The binder covers a patch of its target where a loop rich in lysine and phenylalanine lies beside a largely hydrophobic strand and the end of a helix. The target is the UPF0102 protein CC99x_009615 from Candidatus Berkiella cookevillensis, and the binder is a nanobody of 113 residues.

The target sequence: MNGNYDMFTKVNKDKPFFAKKQSSLSNTKQVGDLAEKVALDFLINKGLGLLHRQFRCAMGECDLIMKEGKVIVFVEVRYKQNTSFCTPEETIHRNKQRKLIRTAEFFLQRYPDSDCRMDVISISGKQPNFNIAWIPDAFGVE

The starting nanobody: DVQLVESGGGLVQPGGSLRLSCAASESSFGLFVMAWYRQGPGEQRELVAVIYGDGNTNYADSVKGRFTISRDNAKNMVYLLMSNLRPEDTAVYYCNRYDQKPWGQGTQVTVSS

Residues are numbered sequentially along each chain, without an antibody numbering scheme. Every structure and binding outcome here comes from computation, and none has been measured. Each design is made from and compared with the reference, the best design so far, which begins as the starting nanobody.

The binder's F32, in CDR1, rests against target G49, L51 and K67, while Q100, in CDR3, hydrogen bonds to the backbone of target L48. After F32Q and Q100I, is the binder predicted to bind more or less avidly? Far less avidly, it seems. The design finds no reliable pose, so there are no new contacts to read. Glutamine may cover the strand poorly, and an isoleucine side chain cannot hydrogen bond, but either edit could be responsible. Neither is kept.

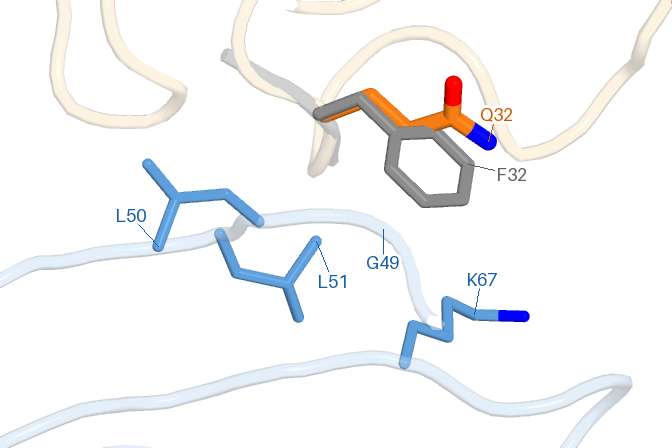
F32Q is laid onto the reference pose near target G49, L51 and K67, with the old side chain gray, the new one orange and target residues blue. Here and below, any dashes link polar atoms that lie close in one sampled model; the text counts only contacts that most of the models share.

The binder's L31, in CDR1, touches target L51, K67 and Y111, and D54, in CDR2, only grazes target H52 and R110. Is the design with L31M and D54L predicted to be better, worse or the same? Better, and it becomes the reference. M31 keeps the old contacts and also reaches target I72, while L54 lies against R110. The Q100 hydrogen bond is lost. Flexible methionine probably fits deeper, and leucine can cover the hydrocarbon stem of arginine, though the credit cannot be divided.

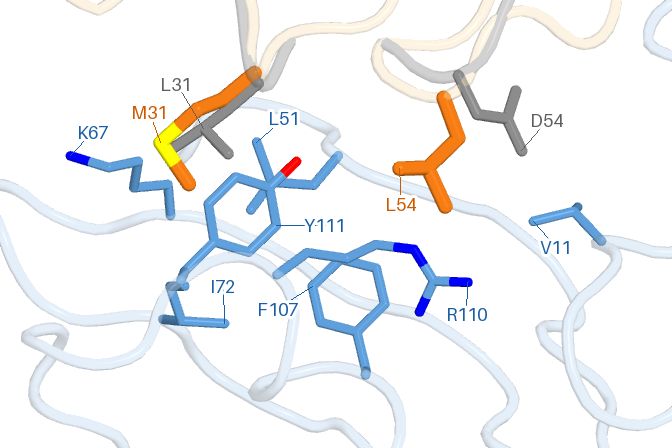
L31M and D54L are shown with target L51, K67, I72, F107, R110 and Y111.

The binder's M31 now touches target L51, K67, I72 and Y111, and Y98, in CDR3, meets target F17 and L50. Would M31I and Y98F hurt how this binder sticks? Yes, they are predicted to hurt, and the reference stays. I31 loses I72, perhaps because it is shorter and branches near the backbone. F98 keeps its neighbours and adds target I44. New hydrogen bonds from binder N56 to target D14 and from Q100 to L48 evidently do not compensate.

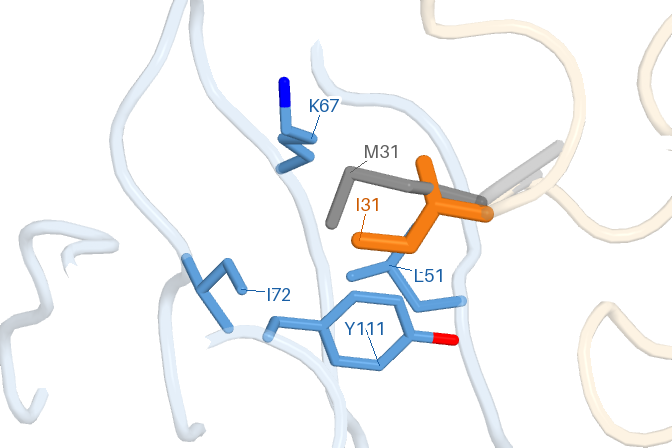
M31I is shown with target L51, K67, I72 and Y111.

The binder's N58, in CDR2, lies along target P16, F17 and F18 and hydrogen bonds to the F17 backbone. With N58T, is predicted binding increased, decreased or unchanged? Essentially unchanged, so the edit is not adopted. T58 only brushes F17 and F18, while the binder's framework L47 gains contact with F17. The asparagine's hydrogen bond appears dispensable, or the new packing may offset its loss.

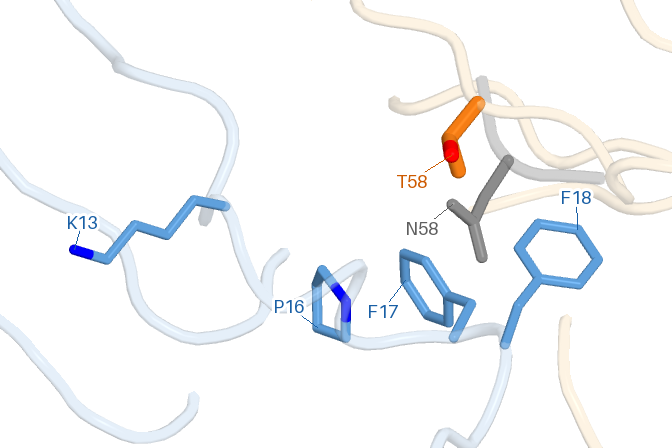
N58T is shown beside target P16, F17 and F18.

The binder's S28, in CDR1, has no lasting contact with the target. After S28D, does the modelled binder hold on more or less avidly? More avidly, it seems, and this design becomes the reference. D28 sits against target K67 and forms a salt bridge with it, and the Q100 hydrogen bond to L48 returns. The likely reason is that the binder's M31 and F32 already flank this lysine, and aspartate now supplies a partner for its positive charge.

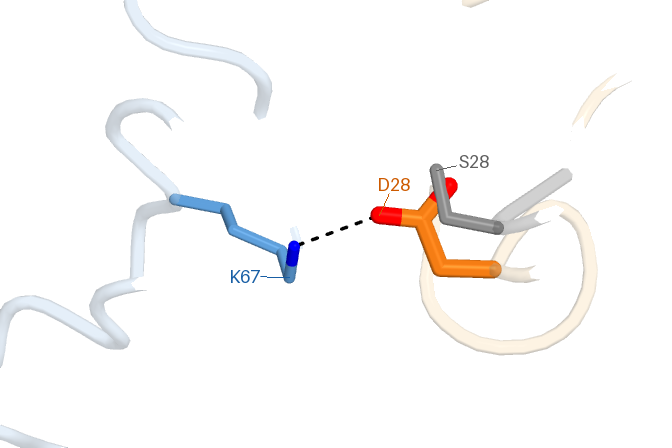
S28D is shown with target K67.

The binder's Y52, in CDR2, touches target F17 and H52, while M31 still sits among L51, K67, I72 and Y111. Do M31I and Y52E together make a better, worse or equal binder? Worse, by prediction, and both are dropped. E52 keeps the tyrosine's neighbours and adds a hydrogen bond to target H52, but I31 again misses I72. Binder V50 gains target F18, and Y98 slips off I44. The repeated loss of I72 casts suspicion on isoleucine, although a partly buried glutamate could also be costly.

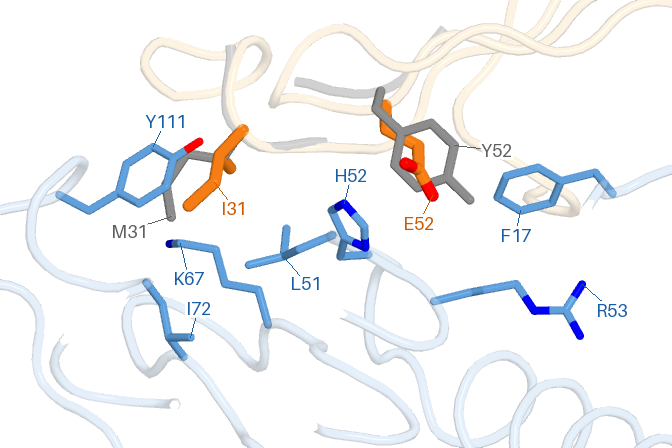
M31I and Y52E are shown with target F17, L51, H52, K67, I72 and Y111.

The binder's L54 leans on target R110, and Y98 contacts target F17, I44 and L50. Would L54G and Y98F weaken the binder's grip? Yes, they are expected to, so the reference stands. G54 makes no steady contact, whereas F98 touches the same residues as the tyrosine. Losing the side chain that covered R110 is the more visible explanation, but the missing hydroxyl at position 98 may matter too.

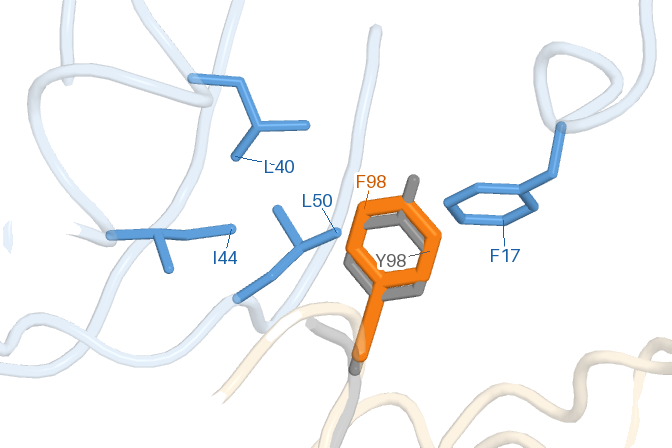
Y98F is shown with target F17, L40, I44 and L50.

The binder's N58 touches target P16 and F18 and hydrogen bonds to the F17 backbone, while R97, in CDR3, scarcely reaches target G49. Do N58Q and R97G increase predicted binding, decrease it or leave it unchanged? They increase it, and both enter the reference. Q58 retains only F18, but the G97 backbone hydrogen bonds to target K15. Binder V50, Y52 and L54 gain target F18, R53 and F107, respectively. Y98 and D99 leave target I44, and D99 escapes the like charge of target D41. Replacing a bulky, positive arginine with glycine plausibly lets CDR3 settle around K15, though neither edit is tested alone.

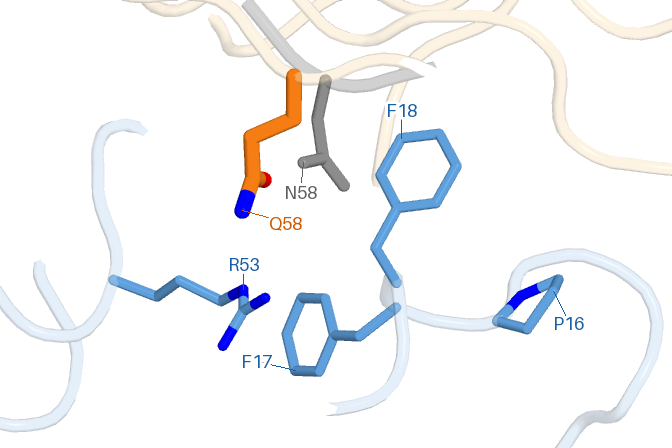
N58Q is shown with target P16, F17, F18 and R53.

The binder's V33, in CDR1, lies against target L50 and L51 and makes a backbone-to-backbone hydrogen bond with L50. The backbone of binder D99 now bonds to target K15. After V33R and D99N, is binding expected to be more or less avid? Much less avid, and the edits are discarded. No dependable pose emerges. A long, charged arginine probably cannot fit where valine meets the leucines, and removing a negative charge near K15 may add to the damage.

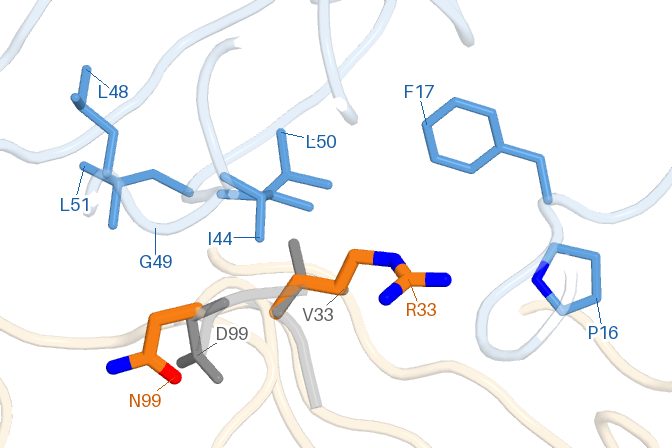
V33R and D99N are laid onto the reference pose near target P16, F17, I44, L50 and L51.

The binder's L54 now nestles among target H52, F55, F107 and R110. Is the L54Y design predicted to be better than the reference, worse or the same? About the same, so leucine stays. Y54 keeps F55, F107 and R110, gives up H52, and hydrogen bonds to R110 through its backbone. This partly aromatic patch seems to accept either a leucine or a ring.

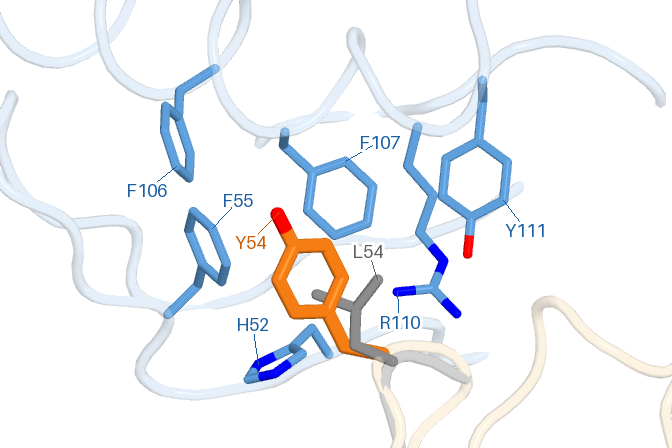
L54Y is shown with target H52, F55, F107 and R110.

The binder's Y98 now contacts target K15, P16, F17 and L50, with hydrogen bonds to the backbones of P16 and L50. Binder K101, in CDR3, just skims K15. Would Y98F and K101E hurt binding? Yes, they are predicted to hurt badly, and neither is kept. The pose shifts. F98 touches F17, I44 and L50 but loses K15, P16 and both hydrogen bonds, and E101 finds no steady partner. Binder Y52, L54 and N96 also lose contacts, although Q100 bonds to target L48. The tyrosine hydroxyl may hold the target loop in place, but K101E could share the blame.

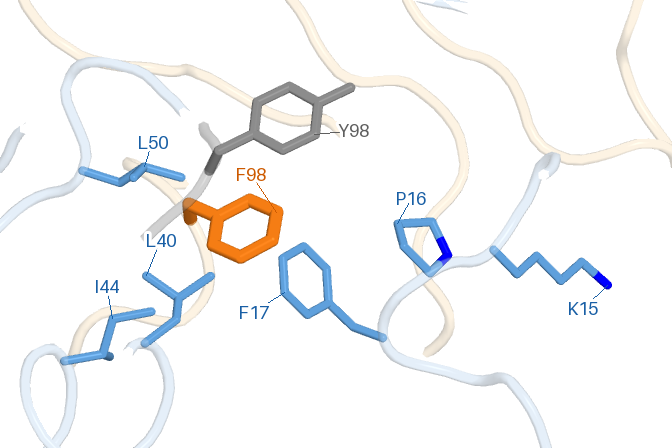
Y98F is shown with target K15, P16, F17, I44 and L50.

The binder's Y52 rests on target H52 and R53, next to L54 in its patch of H52, F55, F107 and R110. With Y52H and L54M, does computed binding rise, fall or hold steady? It falls sharply, and the reference is retained. In a shifted pose, the new histidine touches target D14 and F17 and hydrogen bonds to D14, while M54 keeps only R110. Binder N56 and Q58 gain hydrogen bonds to the target loop, but N96, G97 and Y98 all lose K15. The added polar contacts appear to be a poor trade for the lost arrangement.

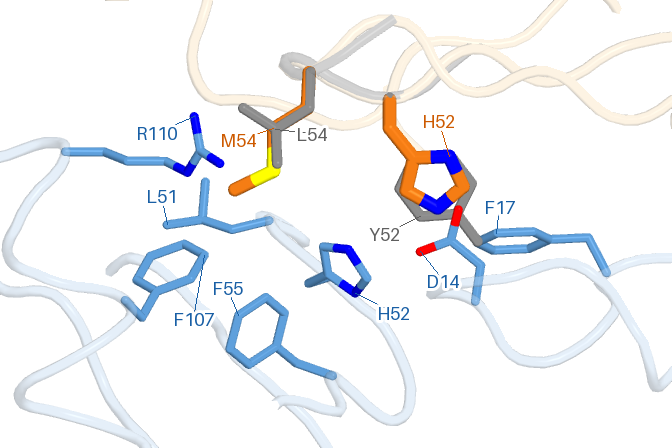
Y52H and L54M are shown near target D14, F17, H52, F55, F107 and R110, with the reference binder laid onto the new pose.

The binder's G97 backbone bonds to target K15, and Y98 spans target K15, P16, F17 and L50. After G97L and Y98D, does the binder bind more or less avidly in the model? Far less avidly, it seems, so both edits are set aside. The design cannot be placed with confidence. Leucine may crowd the space that glycine leaves open, and aspartate would put a charge between hydrophobic F17 and L50. Either could be enough.

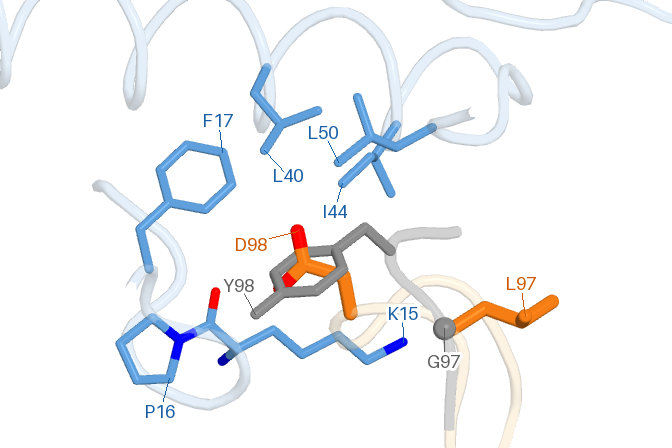
G97L and Y98D are laid onto the reference pose near target K15, P16, F17 and L50.

The binder's Q58 touches target F18. Is the Q58F design expected to be better, worse or the same? Much worse, and glutamine stays. The pose moves and F58 has no steady target contact. Binder V50 loses F18, Y52 loses R53 and N96 loses K15. A ring might seem a natural partner for F18, yet it may be too bulky or rigid here, where asparagine, threonine and glutamine are all accommodated.

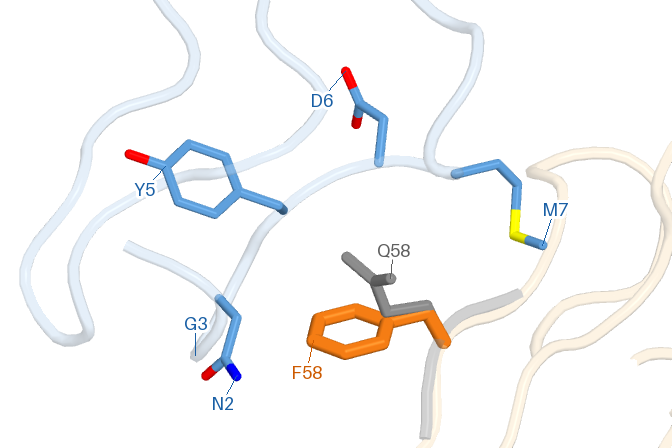
Q58F is shown near target N2, G3, Y5, D6 and M7, with the reference binder laid onto the new pose.

The binder's F32 covers target G49, L51 and K67, and N96, at the base of CDR3, touches target K15. Would F32L and N96Y harm the binder's hold? Yes, the predicted harm is large, and the reference stays. L32 keeps only G49, and Y96 makes no lasting contact. Binder G97, Y98 and D99 lose K15, while Q100 gains target N45. Leucine probably covers less of the strand, and tyrosine may crowd out the lysine, but their effects cannot be separated.

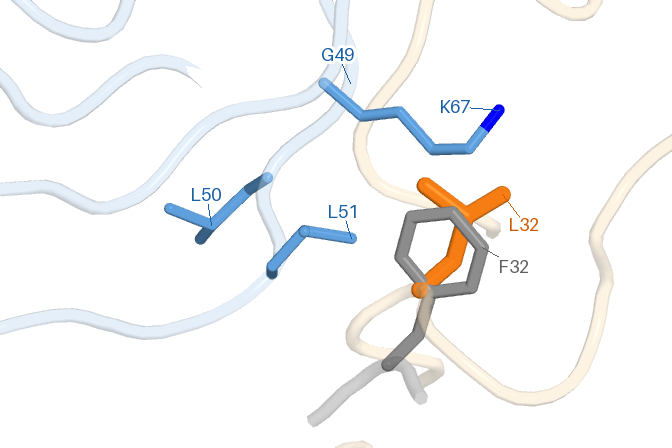
F32L is shown with target G49, L50, L51 and K67.

The best design overall carries S28D, L31M, D54L, N58Q and R97G. It has a confidently modelled interface and is predicted to bind far better than the starting nanobody.

Its sequence: DVQLVESGGGLVQPGGSLRLSCAASESDFGMFVMAWYRQGPGEQRELVAVIYGLGNTQYADSVKGRFTISRDNAKNMVYLLMSNLRPEDTAVYYCNGYDQKPWGQGTQVTVSS

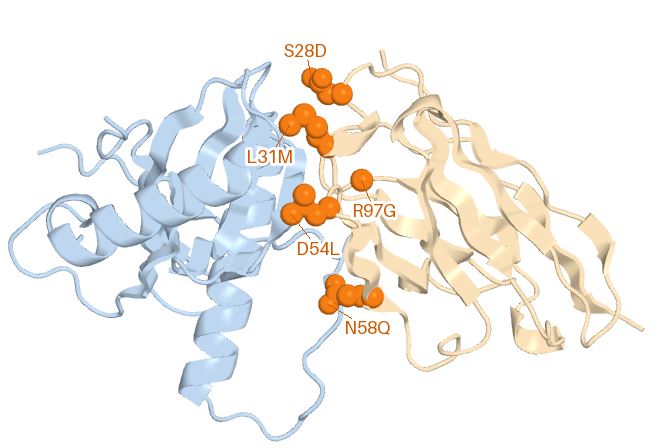
The whole final complex is shown with the target pale blue, the binder pale orange and the side chains that differ from the start as orange spheres.

Along the target's strand, the predictions favor hydrophobic cover from CDR1: methionine at binder position 31 reaching target I72, phenylalanine at 32 over G49 and L51, and valine at 33 against L50. An aspartate at 28 pairs with target K67. In CDR2, they favor tyrosine at 52 beside target H52 and R53, leucine or tyrosine at 54 against F107 and R110, and a modest polar side chain at 58 near F18, which the binder's framework also covers.

In CDR3, they favor an arrangement that receives target K15, with asparagine at 96, glycine at 97, and tyrosine at 98 linking the target's loop to its strand. The clearest thing to avoid is phenylalanine at 58. Evidence from paired edits also argues against isoleucine at 31, glycine at 54, bulk at 96 or 97, charge at 33, and replacing the aromatic residues at 32, 52 or 98.